# Substitutions in a minibinder against ADP-ribose pyrophosphatase

The binder covered a surface near the C-terminus of the ADP-ribose pyrophosphatase sequence, where a helix and nearby loops present aromatic, aliphatic and basic side chains. The starting design, a 77-residue minibinder, met this surface with its second and third helices. All structures and binding effects described here came from computation rather than measurement.

Target sequence: MTYRNPTPTVDIIIELIDRPARPIVLIERKNPPFGWAIPGGFVDYGESVETAAIREAKEETGLEIELIEQFYVYSDPNRDPRQHTLSVVFLAMAIGEPQAADDAKNLELFEPWQIPQNLCFDHDRILKDYWRYRHYKIRPQIDN

Starting design: SKEEKKVRKEVKEFAEKKFKEVIEVAEEYGNEAKKKEQKGLFKLHMEYISEANAEDARIIGKALKKHYKKVIEEIKQ

The predicted pose of the binder on its target:
């Protein structure tokens, strides 16, 4: 019997704690799907999700992050139009000046009321859950 | 449910009252940055209250009580 497995990914919600309001980092994608996204990427074979999160944050933003929490796993089979993925989402903190990677169109800092409408994947759901958690400590609901 | 609607209504009324107080204090102290910030946050808070079940709405209410007290202190610094 042969199984097709979803591809694991990570996404990292990075709060810049050396700024008022602790904004988060989003990137604007250069390749489809176009739009804004939480920094992240595929987990490489042989690495843990924590290692992948630190590596992807550095690659995408140049930031040295501190992982604070494995926030939630998002696994809707249709979340990624490219293929069936799941994302282990981390909360992290950093200081300093983020730099967009060469393969990103743009990088910006966003405060809670500034979240763009054209978010890629299921990142609109992820960020809605995150702000609710950040403001009220209410965790994402389990899908039943 | 009737309980959810009741709790949502109570939390919304509290938040609206406190939000108005925050705006008045921000204007009194000339803190335009906090005024703009809190207007944006208020919209988010109202959205989350509207979607909450009774338990979550009560949690949001407790958090907002603490939040608005802290914000008023920050505006006056």

Substitutions always refer to the binder. Each mutant was made from, and compared with, the best design so far.

## E37F/G40L/Y48W

E37F/G40L/Y48W was predicted to destabilize the complex. In helix 2, E37 had rested against target W113, which G40 only grazed. Y48 had lain against target K128, R132 and Y136 and hydrogen-bonded to the K128 backbone. The added bulk may have crowded these sites, but the mutant could not be placed reliably.

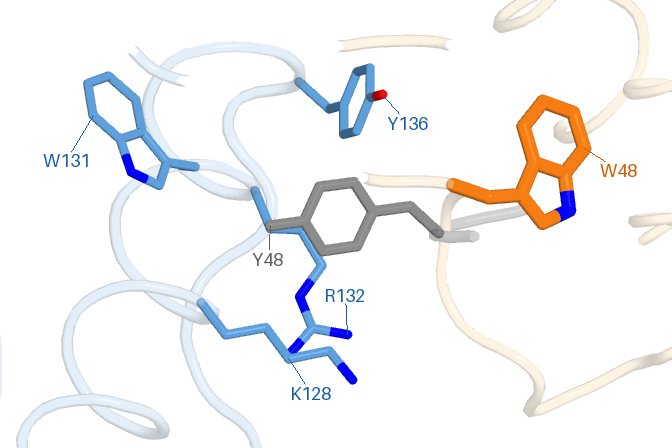
Y48W overlaid on the earlier pose near target K128, W131, R132 and Y136, with the old side chain gray, the new one orange and target residues blue. Throughout, dashed lines are the polar contacts of just the one model drawn; the discussion ignores those that don't recur across predictions.

## A63V

A63V was predicted to destabilize the complex. The small helix 3 alanine had sat against target Y136. The mutant's binding mode was uncertain, but a branched valine may need more room than this site offers.

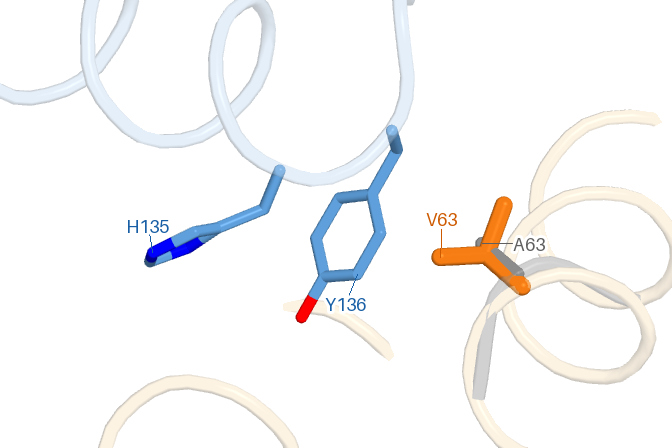
A63V beside target H135 and Y136.

## E51Y/I59F/I60Y

For E51Y/I59F/I60Y, the prediction was strong destabilization. E51 had formed a salt bridge with target K128, while in helix 3, I59 had contacted target I138 and I60 both Y136 and I138. No dependable pose emerged, perhaps because aromatic rings fitted poorly where the isoleucines had been.

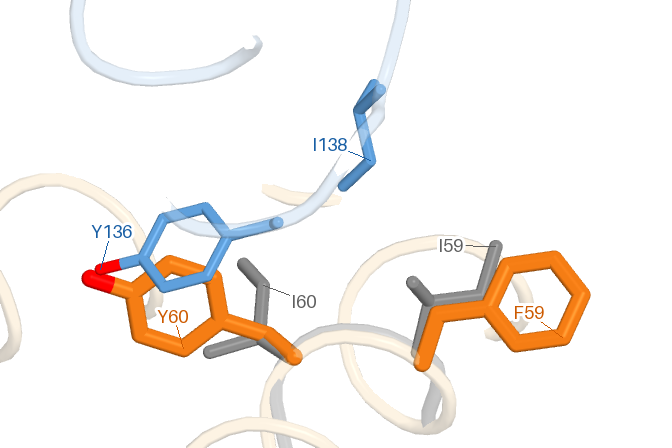
I59F and I60Y overlaid on the earlier pose near target Y136 and I138.

## L44K/D56K/I60F

L44K/D56K/I60F was predicted to make the complex less stable. L44 had lain at the edge of target P112 and W113, and D56 and I60 had both touched target I138. The new contacts were uncertain, though added lysines may be unwelcome beside a partly basic surface.

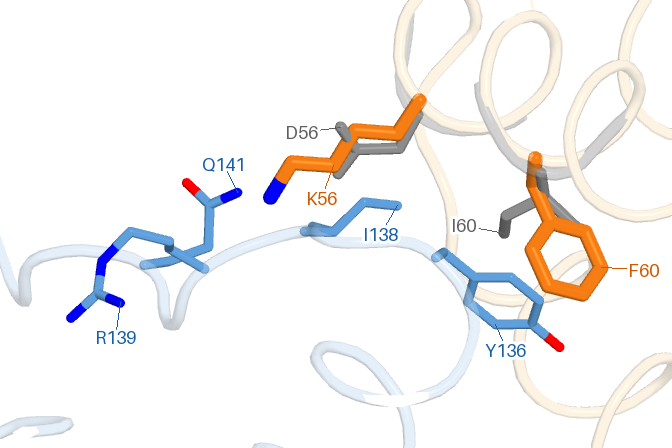
I60F and D56K overlaid on the earlier pose near target Y136, I138, R139 and Q141.

## L41S/H45F/A63S

A large loss of stability was predicted for L41S/H45F/A63S, which had no reliable placement. L41 had covered target P112 and W113, H45 had hydrogen-bonded to target Y136, and A63 had touched the same tyrosine. Serine offers little nonpolar surface and phenylalanine cannot make that hydrogen bond, so any of these changes could have contributed.

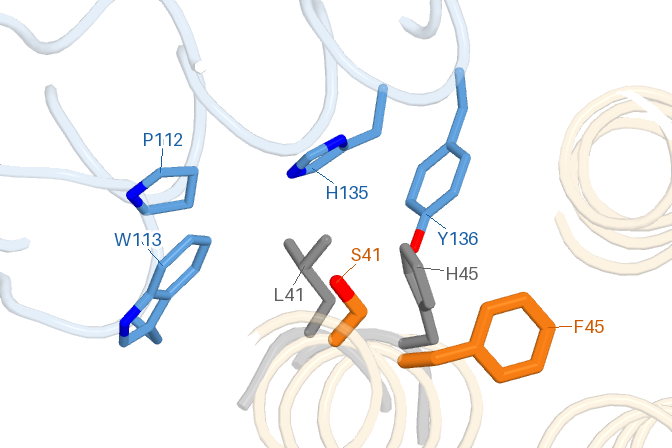
L41S and H45F overlaid on the earlier pose near target P112, W113, H135 and Y136.

## L44Q

L44Q was predicted to destabilize the complex strongly. The leucine had only brushed target P112 and W113, and the mutant's pose was unresolved, so contacts did not explain the size of the effect. Position 44 may need a nonpolar side chain to shield the interface or support the binder's fold.

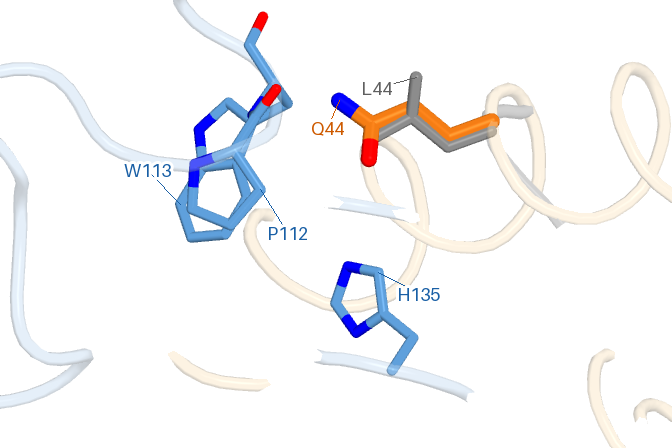
L44Q overlaid on the earlier pose near target P112, W113 and H135.

## L41A/Y48D/D56K

L41A/Y48D/D56K was predicted to leave the complex much less stable. It shortened the side chain covering target P112 and W113, removed the ring lying against K128, R132 and Y136, and reversed the charge beside I138. Lost nonpolar packing was a plausible cause, although the mutant could not be positioned with confidence.

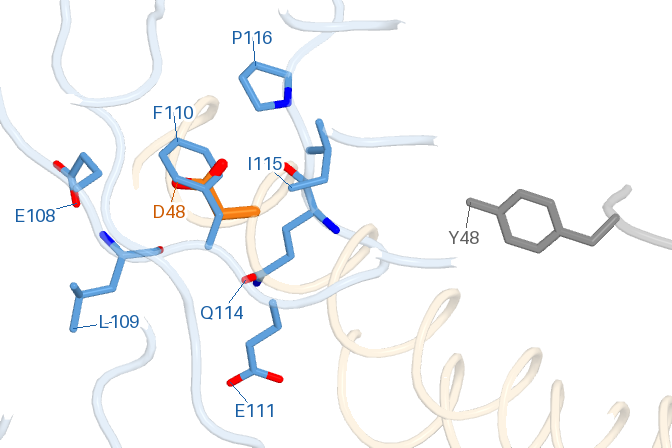
Y48D overlaid on the earlier pose, with target E108, L109, F110, E111, Q114, I115 and P116.

## Y48F

Y48F was predicted to stabilize the complex strongly. Removing the hydroxyl cost the hydrogen bond to the target K128 backbone, but the ring kept its contacts with K128, R132 and Y136 and also reached W131. The site probably suits a wholly nonpolar ring, nestled among aromatic residues and the aliphatic stems of lysine and arginine.

This mutant became the best design so far. In it, binder E47 paired with target K128, E51 paired with both K128 and R132, and L44 contacted I115.

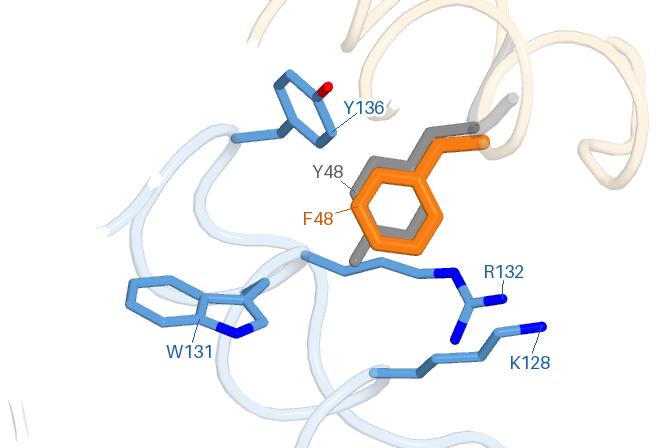
Y48F among target K128, W131, R132 and Y136.

## K36E/L41Y/F48D

K36E/L41Y/F48D was predicted to destabilize the complex greatly. Position 36 made no lasting target contact before or after, and Y41 retained target P112 and W113 while adding H135. D48 hydrogen-bonded to target Y136 and still touched R132, but no longer reached K128 or W131. Binder L44 gained contact with W113, and E47 lost its salt bridge. The new contacts apparently could not make up for the missing ring.

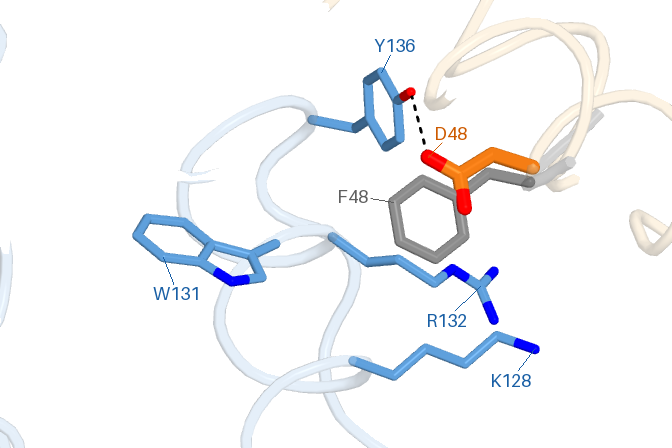
F48D beside target K128, W131, R132 and Y136.

## E37L/F48E/E51P

Strong destabilization was predicted for E37L/F48E/E51P. E37 had touched target W113, F48 had filled the site beside W131, and E51 had paired with K128 and R132. No trustworthy pose was obtained. A charge in the ring's place and a proline within helix 2 were both possible causes.

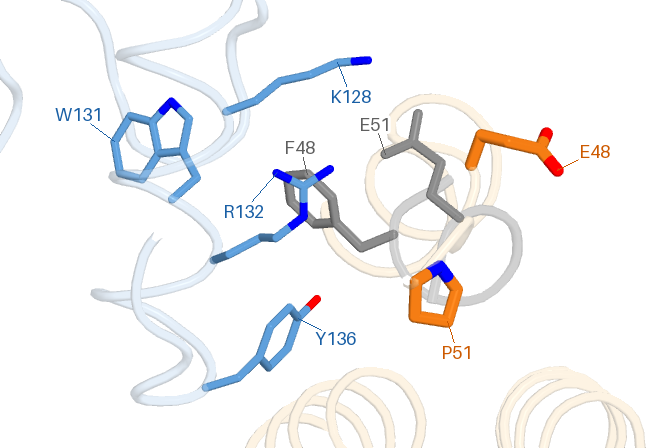
F48E and E51P overlaid on the earlier pose near target K128, W131, R132 and Y136.

## L41V/A63D/L64M

With L41V/A63D/L64M, the complex was predicted to be far less stable. L41 had covered target P112 and W113, while A63 had contacted target Y136 and L64 had skimmed it. The new arrangement was uncertain, but valine has less reach than leucine, and aspartate may be too large and polar for position 63.

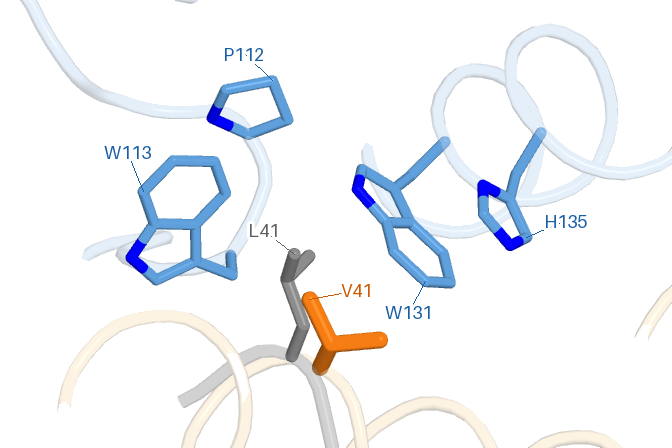
L41V near target P112, W113, W131 and H135.

## E37A/E47K/F48G

E37A/E47K/F48G was predicted to destabilize the complex severely. A37 still met target W113, but K47 lost the salt bridge to K128, and G48 kept only a glancing contact with R132. Target R132 paired with binder D56 instead of E51, and binder H45 gained contact with H135. Emptying the ring's site probably mattered, although it was not tested alone.

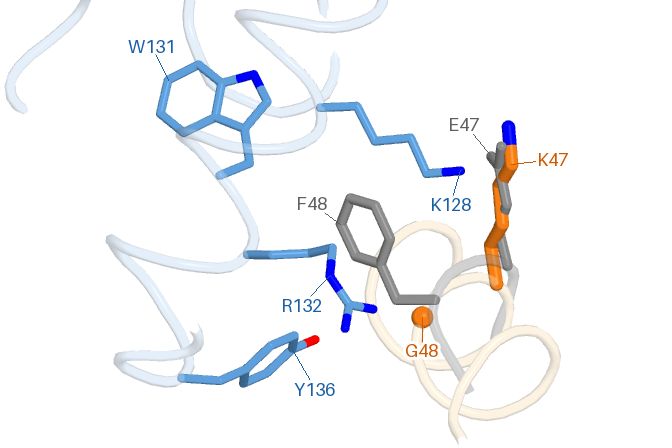
F48G and E47K near target K128, W131, R132 and Y136.

## F48L/E51V/L64E

The prediction for F48L/E51V/L64E was a much less stable complex, with no well-defined pose. The substitutions replaced the ring beside target W131, removed the charge paired with K128 and R132, and put an acid at the edge of Y136. Leucine may fill the ring's site poorly, but its effect could not be separated from the others.

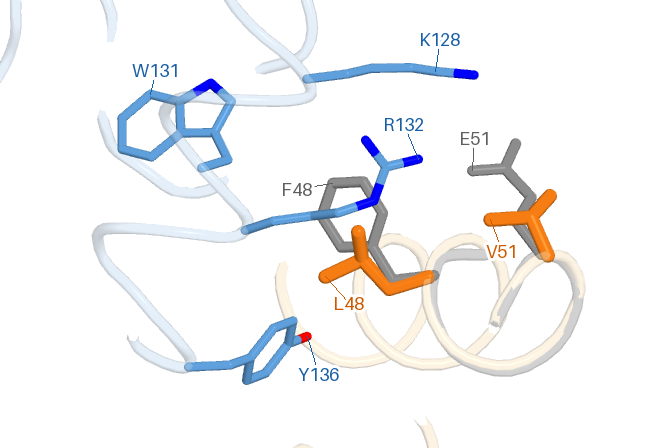
F48L and E51V overlaid on the earlier pose near target K128, W131, R132 and Y136.

## A33E/L44I/K66E

A33E/L44I/K66E was predicted to stabilize the complex. Positions 33 and 66 had no persistent target contact in either design. I44 kept the leucine's contact with target I115 and added W113, while binder H45 gained H135. Better nonpolar packing may have helped, as may a more negative charge near a basic surface, but no substitution was isolated. All three were carried forward with Y48F in the best design so far.

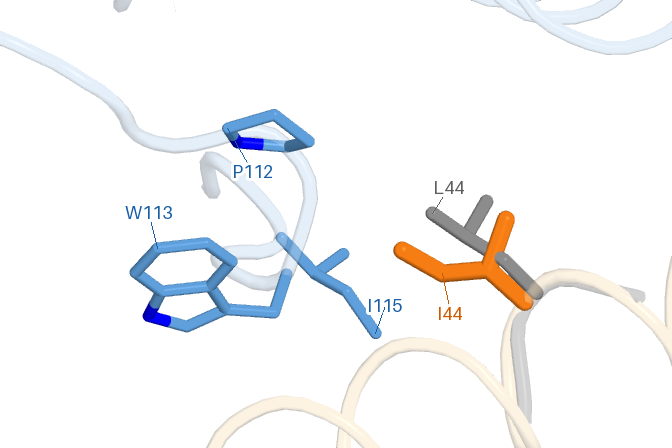
L44I beside target P112, W113 and I115.

## E51D

E51D was predicted to leave the stability of the complex essentially unchanged. The shorter aspartate lost the glutamate's salt bridges to target K128 and R132, suggesting that these pairs contributed little. E51 was retained.

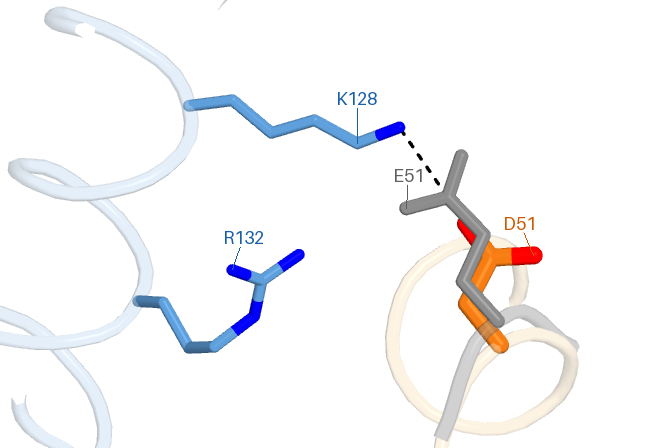
E51D near target K128 and R132.

## D56N

No appreciable change in stability was predicted for D56N. Asparagine lay against target I138 as aspartate had, so this contact probably did not depend on charge. D56 was retained.

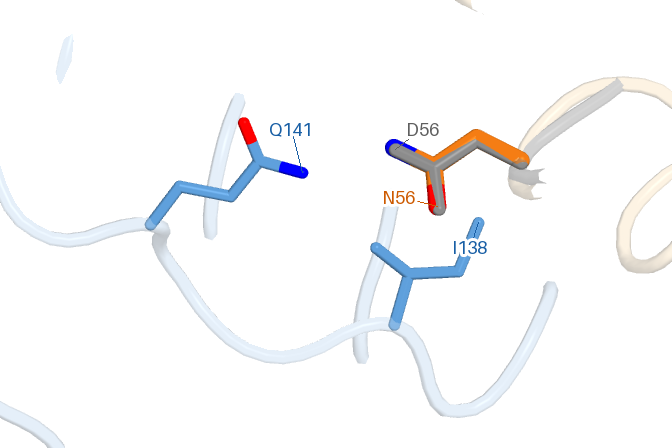
D56N near target I138 and Q141.

## The final design and what the target favors

The best design overall carried A33E/L44I/Y48F/K66E. Its complex was predicted to be far more stable than the starting one, and its interface was modelled with confidence.

Final design: SKEEKKVRKEVKEFAEKKFKEVIEVAEEYGNEEKKKEQKGLFKIHMEFISEANAEDARIIGKALKEHYKKVIEEIKQ

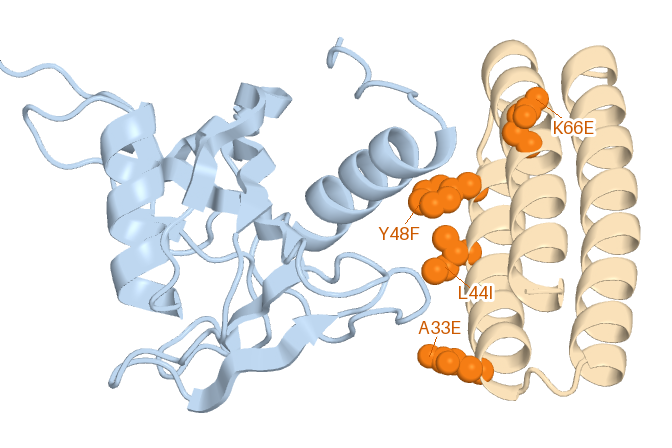
The final complex, with the target pale blue, the binder pale orange and side chains that differ from the start as orange spheres.

The predictions favored a closely fitted, largely nonpolar interface. The clearest preference was for phenylalanine at binder position 48, against target K128, W131, R132 and Y136. They also favored leucine or isoleucine at 44, near target W113 and I115, and a small alanine at 63, against Y136.

Binder L41 covered target P112 and W113, H45 hydrogen-bonded to Y136, and I59 and I60 rested on I138. Keeping them was favored, although they were changed only in combinations. Binder E47 and E51 complemented the target's basic residues, but the salt bridges of E51 and the charge of D56 appeared dispensable.

The predictions argued against glutamine at 44 and valine at 63. Less directly, they discouraged small or acidic residues at 48, shorter side chains at 41, and aromatic rings at 59 and 60.